User: The surface in question is on pyridoxine/pyridoxamine 5'-phosphate oxidase, the enzyme that makes the active form of vitamin B6. The binder covers a helical face of it, plus nearby strands and loops.
Target sequence: MDLKNTRINYTKNEINYNDIYDNPFEFFVEWINEAFLNNCLEPNSFVLSTIEDNIPTSRVVLLKNIDHDGFVFYTNYDSSKSKHILINNNVSLNFFWPELEKQVRVIGAAYKINDNVSDEYFASRPKESQLGAILSEQSKKIDFNYDFNSKLIMLQEKYKNKDIKRPLNWGGFKVIPTKIEFWQGRPSRLHDRLLYKFKEGKWDKSRLSP
Starting binder, 63 residues: RRRRRRQIINLRKQLALIRQRFQKFVKDNKKNGGGDSESAREKKEIFMILFRYILERLREALQ

The predicted pose of the binder on its target:
């Protein structure tokens, strides 16, 4: 493959600047629905960026809830991303739907959610997922020969006829955005960019230059 | 109020679209013999999240 000669001309759609949502969460819901309708790959996945000693780090995370003011995901609180957030809770999220030539970029702050909300979500998970949460210690070094399957089988037998309580080191974060940008690919690199900024209880809208 | 009515219209439109996509998902899952339980479960979960979000916003807007 010759990377310098590979180009994509974005021709799929456009943002209608004459009919713009006041609430960016409604606009986000429109775009993620469109991604599901068009069978985009993992429409609810996003790249989460966190800060470690002024250095950006990132990984893919799955959106598990959205409410009136935030985006929710669940993770191990002992993970690297969680430790980063607990020191500096400024984060960014990037949803990318290449099939639609669309991106949503979120800048905001992450907060732990209430334990009772995390308990309810954990209890709703299949038992195998619950056991996986108990078994895993994210970002710890393990032997290359570590046998997760054997340990999972032991846990499956241990909890065969028991309800599994949420581990204290597993739960949710809610990202409360201060900026949300909607990006739509357009021909000749003249892309549509609509930025929402949260100020004084309101979302201000502006169009950005490509 | 005009903004509230526009919000309700948009929320109802989005509700209809997600319902349509969910019905298609159910049909496609039947054709594939019940589907992959992990993948099918994840898609069902996000549909329920979007349904709940839209319905809560509609409830608030109609008060």
How does the binder sit there, and how firm is the evidence?

Model: Two binder helices lie on the target. Helix 1 runs past the target's acidic loop (Asp19 to Asp22) and along its helices, from Glu26 to Leu37. Helix 2 covers greasy target residues, including Phe25, Val29, Ile32, Phe36 and Ile66, and reaches Lys64 and Arg125. Every structure and every gain, loss or tie described here is computed, not measured. The starting design is the first reference.

User: Take Gln7Ala/Asn10Glu, both on helix 1. In the reference, Gln7 hydrogen-bonds to and packs against target Glu26, while Asn10 packs against target Tyr21. What happens?

Model: The variant is predicted to weaken binding, so the reference stays. Its modelled placement is too uncertain to read new contacts. One possible reason is charge: Glu10 puts a negative group near an acidic loop. The pair doesn't show which substitution matters more.

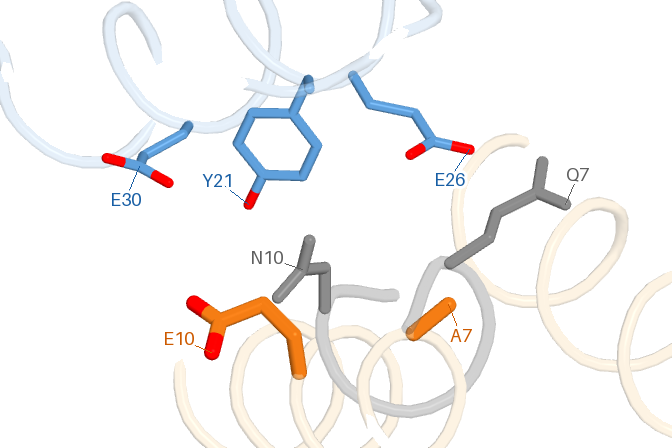
Gln7Ala and Asn10Glu, with old side chains in gray, new ones in orange, and target Tyr21, Glu26 and Glu30 in blue. These views use one predicted model apiece and draw its polar contacts as dashes; only those that persist from model to model count as bonds in the text.

User: Next, helix 2: Arg41Lys/Glu42Lys/Ile46Pro. Arg41 packs on target Pro126, binder Glu42 sits near the target's own Glu42, and Ile46 packs on target Phe36 and Asn44. How does this variant compare?

Model: Computed binding stays about level, and the reference is kept. Lys41 and Lys42 hold no lasting contact with the target, but Pro46 still packs on Phe36 and Asn44, and the binder's Ile49 adds contact with target Ile66. Those retained contacts may offset what the lysines lose.

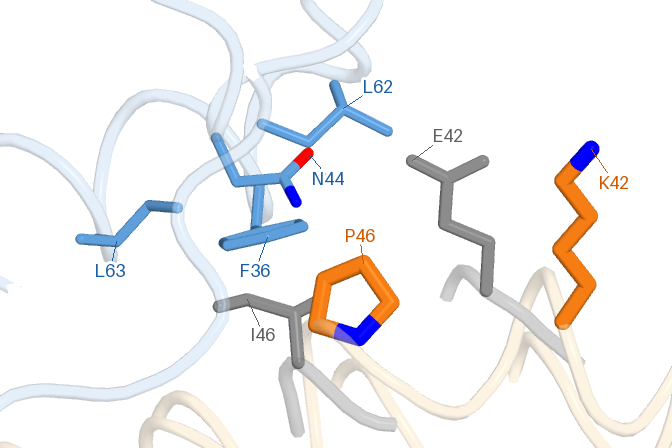
Ile46Pro and Glu42Lys, with target Phe36, Asn44, Leu62 and Leu63.

User: Now Asn10Lys alone. Asn10 still packs only on target Tyr21. What does lysine do?

Model: It is predicted to strengthen binding, and Lys10 is carried forward in the new reference. Lys10 forms a salt bridge with target Asp19, hydrogen-bonds to that residue's backbone, and packs on Asp19 and Tyr21. A positive charge plausibly suits this acidic loop. Elsewhere, binder Glu45 loses its contacts with target Tyr121.

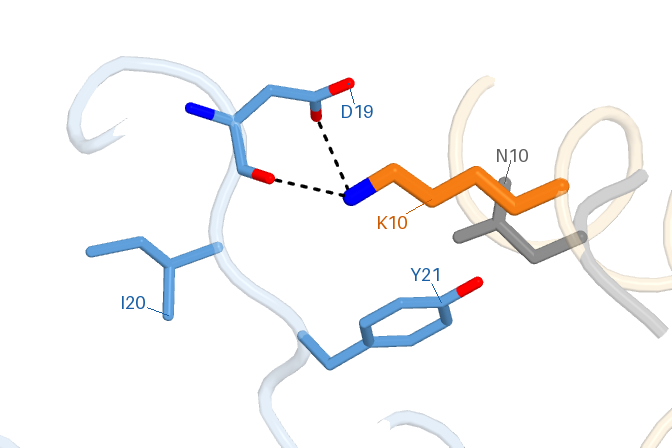
Asn10Lys beside target Asp19, Ile20 and Tyr21.

User: Consider Leu17Ala/Leu50Glu. Leu17, on helix 1, only grazes target Leu37; Leu50, on helix 2, packs on target Val29 and Ile32. What is the result?

Model: Computed binding goes down by a large amount, and the reference stands. The model gives no dependable placement, so no new contacts can be listed. A charged Glu50 would be a poor match for Val29 and Ile32, though this pair alone can't separate the two substitutions.

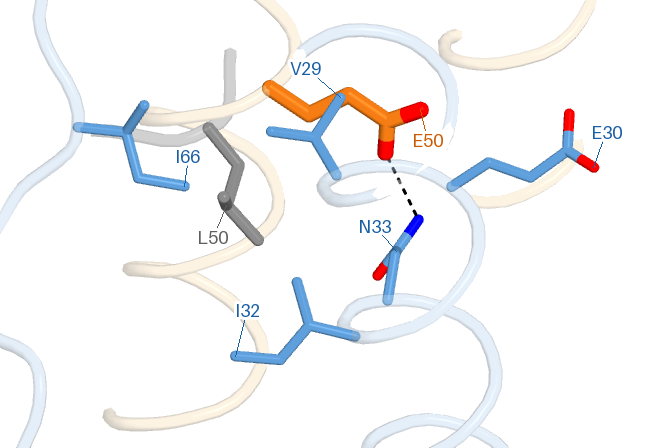
Leu50Glu, with target Val29, Glu30, Ile32, Asn33 and Ile66.

User: Then try Leu50Arg by itself, replacing the same Val29 and Ile32 contacts with a positive side chain.

Model: This too is predicted to weaken binding greatly, and the reference is unchanged. Again the placement is unreliable. Here position 50 is isolated: the likely problem is putting a long, charged side chain where the target offers greasy ones.

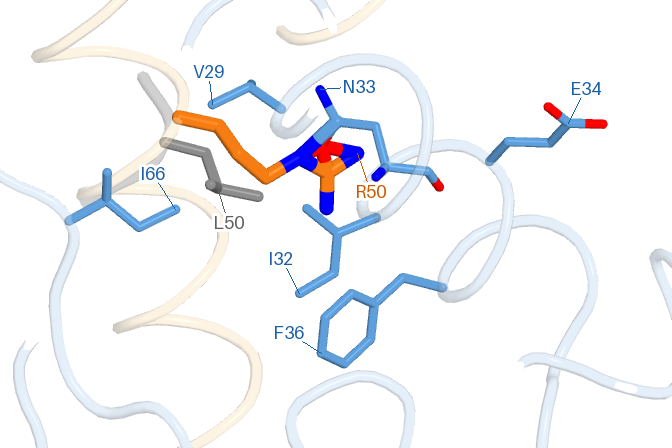
Leu50Arg, with target Val29, Ile32, Asn33, Glu34, Phe36 and Ile66.

User: What about Arg3Lys, near the start of helix 1? Arg3 makes a salt bridge with target Asp22 and lies close to target Lys205, a like charge.

Model: There is little change in computed binding, so the reference keeps Arg3. Lys3 loses the Asp22 salt bridge and remains near Lys205. The tie suggests that this one salt bridge contributes little in the model.

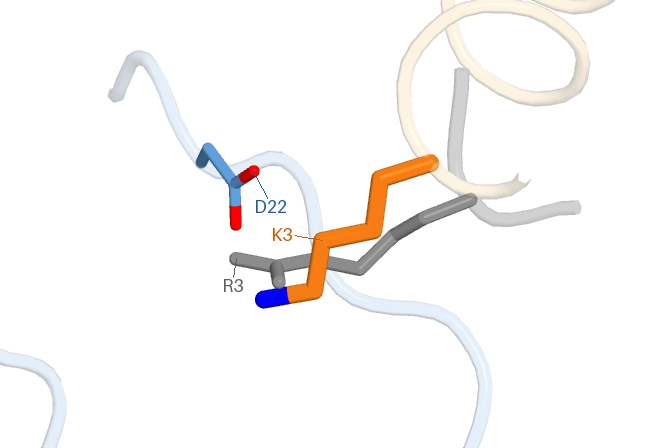
Arg3Lys near target Asp22.

User: Position 53 on helix 2 is next, with Tyr53Phe. Tyr53 hydrogen-bonds to target Asn23 and packs on target Phe25, Val29, Ile66 and Asp67. Does removing the hydroxyl help or hurt?

Model: The substitution is predicted to boost binding, and Phe53 joins Lys10 in the reference. The Asn23 hydrogen bond goes, while all the packing remains and contact with target Glu26 is added. A plausible reading is that a purely greasy ring suits Phe25, Val29 and Ile66 better.

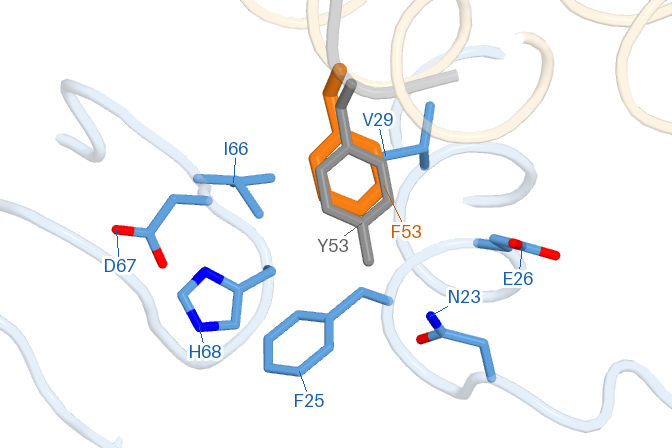
Tyr53Phe, with target Asn23, Phe25, Glu26, Val29, Ile66, Asp67 and His68.

User: How about Leu11Asn/Ile46Gln/Ile54Leu? Leu11 packs on target Glu26, Ile46 on target Phe36 and Asn44, and Ile54 on target Val29.

Model: The variant is predicted to diminish binding severely, leaving the reference in place. No trustworthy placement emerges. Two of the three swaps put polar groups in place of greasy ones, which may be costly, but the blame can't be divided.

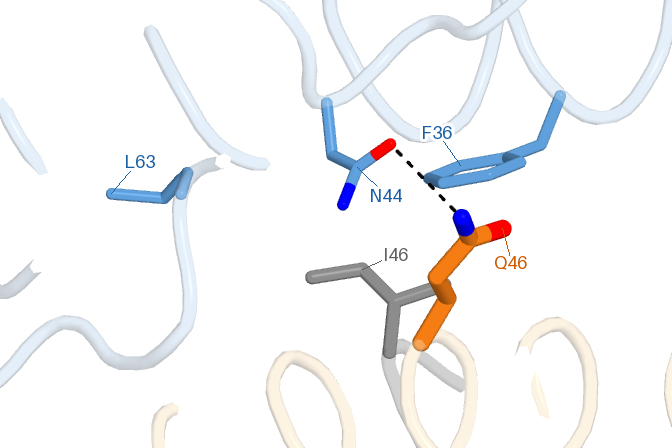
Ile46Gln, with target Phe36, Asn44 and Leu63.

User: Ile46Phe now, on its own. The old side chain packs on target Phe36 and Asn44. What does a larger, aromatic one do?

Model: Computed binding goes down, and Ile46 is retained. Yet Phe46 keeps both old contacts and adds target Ile32 and Leu63. Binder Glu38 also gains a hydrogen bond to target Ser129, and binder Glu42 a salt bridge with target Arg125. The contacts don't explain this loss.

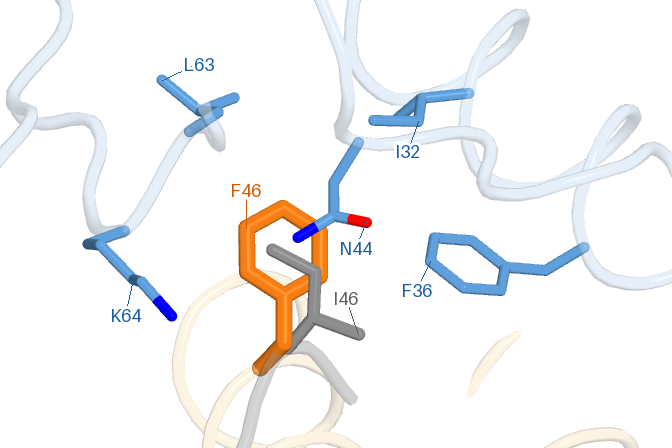
Ile46Phe, with target Ile32, Phe36, Asn44, Leu63 and Lys64.

User: Next comes Arg6Gln/Leu50Phe/Ile54Ser. Arg6 forms a salt bridge with target Asp19, Leu50 packs on target Val29 and Ile32, and Ile54 packs on target Val29.

Model: This variant is predicted to weaken binding, and the reference holds. Phe50 gains contact with target Phe28 and Ile66, but Gln6 has no lasting target contact and Ser54 only grazes Val29. Losing a charge pair and a greasy contact may outweigh the larger ring; the three effects remain tangled.

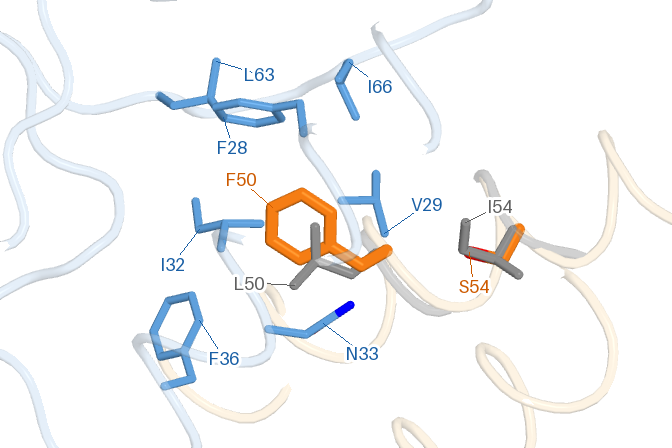
Leu50Phe and Ile54Ser, with target Phe28, Val29, Ile32, Asn33, Phe36, Leu63 and Ile66.

User: On helix 1, Gln14Asn/Arg21Val. Gln14 hydrogen-bonds to target Tyr21 and the backbone of Glu26, and packs on Val29 and Glu30. Arg21 hydrogen-bonds to target Asn33 and packs on Asn33, Phe36 and Leu37. Where does this land?

Model: It is predicted to strengthen binding, and both substitutions enter the reference. Asn14 keeps its hydrogen bonds and the Glu30 contact but loses Val29. Val21 gives up a hydrogen bond yet still packs on all three residues. An uncharged side chain may suit Phe36 and Leu37, though the pair can't assign credit. Nearby, binder Gln7 now bonds to the backbones of target Ile20 and Asp22 rather than to Glu26, and Arg6 loses its Asp19 salt bridge.

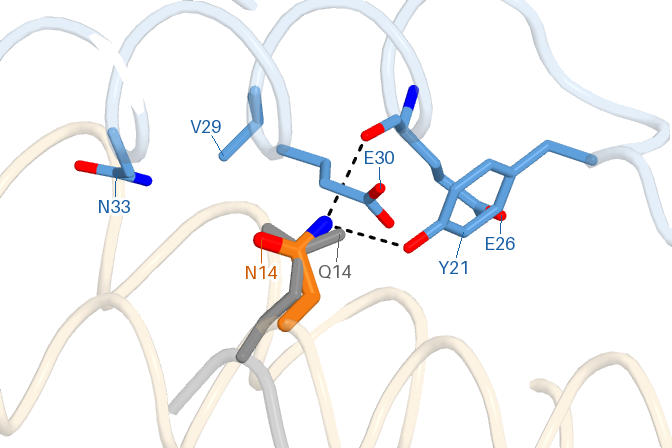
Gln14Asn, with target Tyr21, Glu26, Val29, Glu30 and Asn33.

User: With that reference, try Gln7Asn/Phe53Ile. Gln7 bonds to the Ile20 and Asp22 backbones and packs on Asp22; Phe53 packs on target Phe25, Glu26, Val29 and Asp67.

Model: Computed binding falls a long way, so neither substitution is adopted. Asn7 makes only slight contact with target Tyr21 and Glu26, and Ile53 packs on Ile66 alone. The shorter Asn and the loss of the aromatic ring both plausibly cost contact, in shares that can't be told apart. A new salt bridge from binder Arg57 to Glu26 doesn't compensate.

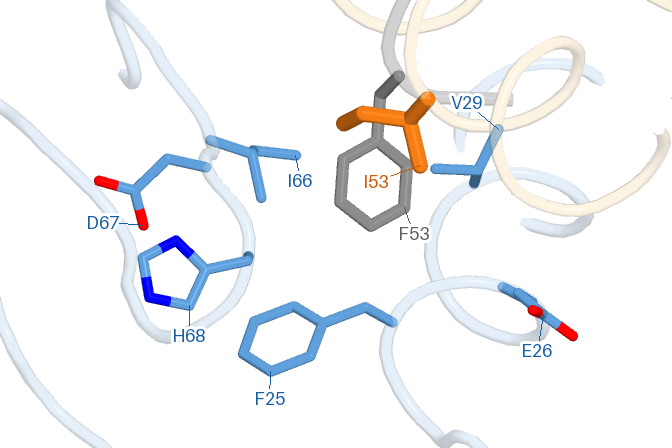
Phe53Ile, with target Phe25, Glu26, Val29, Ile66, Asp67 and His68.

User: And Leu11Trp/Ile18Thr? Leu11 packs on target Glu26, while Ile18 lightly touches target Val29 and Asn33.

Model: Binding is predicted to weaken greatly, and the reference remains. Trp11 keeps the Glu26 packing and adds a hydrogen bond, and Thr18 hydrogen-bonds to Asn33. Against that, Gln7 loses its Asp22 contacts and binder Phe47 no longer packs on target Phe36. Trp's bulk may disturb the fit, but the contacts don't account for so large a drop.

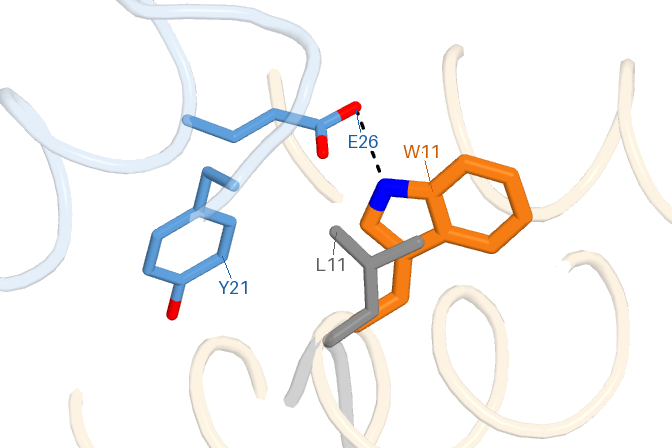
Leu11Trp, with target Tyr21 and Glu26.

User: What follows from Leu17Val/Gln20Lys/Ile54Val? Leu17 packs on target Glu30 and Asn33, Gln20 grazes target Leu37, and Ile54 packs on target Glu26 and Val29.

Model: Computed binding is nearly unchanged, and the reference is kept. Val17 retains Asn33 but not Glu30, Lys20 still grazes Leu37, and Val54 touches Val29 only lightly. The smaller side chains stay greasy, which may be why little is lost.

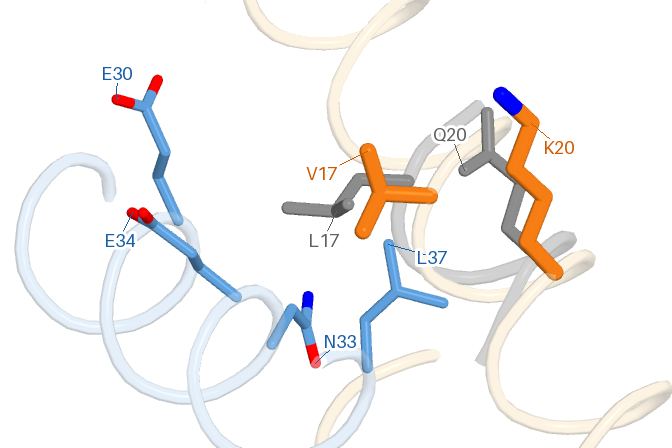
Leu17Val and Gln20Lys, with target Glu30, Asn33, Glu34 and Leu37.

User: Now Leu17Ala/Val21Phe/Glu38Leu. Leu17 packs on target Glu30 and Asn33, Val21 on target Asn33, Phe36 and Leu37, and Glu38, on helix 2, hydrogen-bonds to target Ser129.

Model: The variant is predicted to weaken binding by a wide margin; the reference survives. Its placement is too unsure to give contacts. A smaller residue at 17, a bulkier one at 21 and a lost polar group at 38 could each contribute, and nothing here separates them.

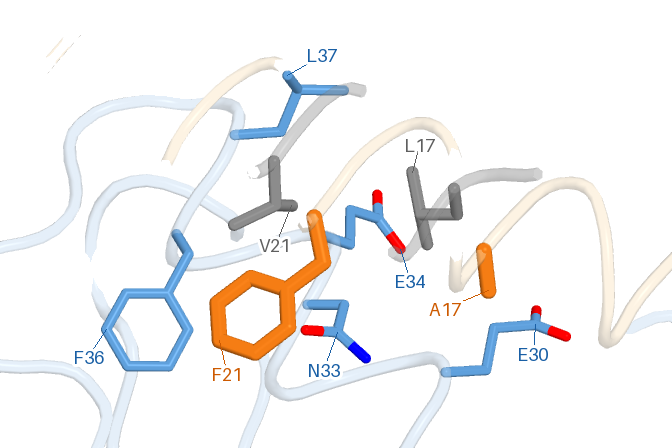
Leu17Ala and Val21Phe laid onto the reference's pose, with target Glu30, Asn33, Glu34, Phe36 and Leu37.

User: Consider Ile46Phe/Ile49Val/Arg57Ser, all on helix 2. In the reference, Ile46 packs on target Phe36, Ile49 on target Asn65, and Arg57 on target Glu26.

Model: Computed binding goes up, and all three substitutions are carried forward. Phe46 packs on target Ile32, Phe36, Asn44, Leu63 and Lys64. Val49 keeps Asn65, and Ser57 keeps Glu26 while hydrogen-bonding to His68. The broader greasy contact at 46 may help, but Ile46Phe alone scores worse in an earlier reference, so its benefit may depend on its partners or on the changed background.

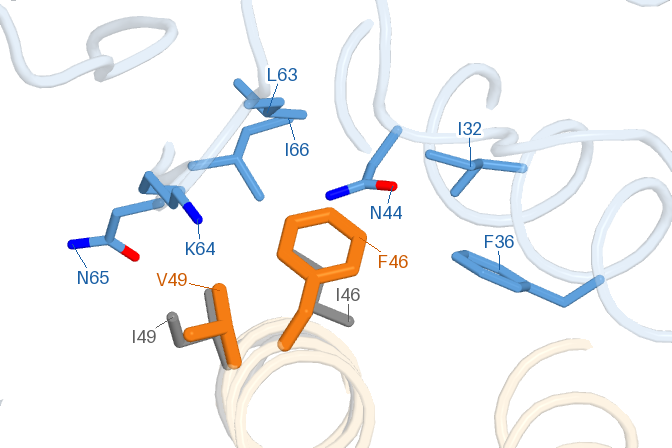
Ile46Phe and Ile49Val, with target Ile32, Phe36, Asn44, Leu63, Lys64, Asn65 and Ile66.

User: Which design is best overall, then?

Model: That last variant. It combines Asn10Lys, Gln14Asn, Arg21Val, Ile46Phe, Ile49Val, Tyr53Phe and Arg57Ser, and is predicted to bind far more strongly than the starting design.
Final binder: RRRRRRQIIKLRKNLALIRQVFQKFVKDNKKNGGGDSESAREKKEFFMVLFRFILESLREALQ

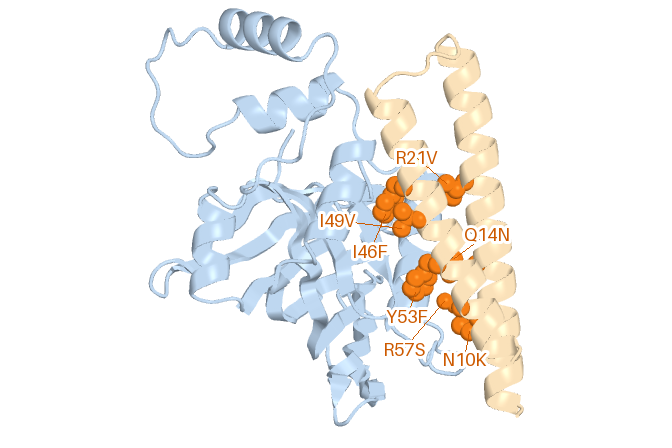
The whole final complex, target in pale blue and binder in pale orange, with side chains that differ from the start as orange spheres.

User: So what does this target want from a binder?

Model: The predictions favor a greasy core on helix 2. Position 50 is best left as leucine: arginine alone is very damaging, and glutamate and phenylalanine appear only in losing combinations. Position 53 favors phenylalanine, a gain seen in isolation. Position 46 tolerates several side chains, and phenylalanine there helps only in company. At 54, isoleucine is the safe choice; valine appears in a tie.

On helix 1, the predictions favor lysine at 10, facing the target's Asp19, and advise against adding negative charge there. Glutamine at 7 and leucine at 11 look worth keeping, though their replacements were tested only in combinations. Valine at 21, paired with asparagine at 14, fits beside Phe36 and Leu37. Position 17 seems to accept valine, while alanine there appears only in heavily losing combinations.

Above all, avoid placing charge against Val29 and Ile32, and don't judge a substitution by its number of contacts: Phe46 gains several and still loses when tried alone.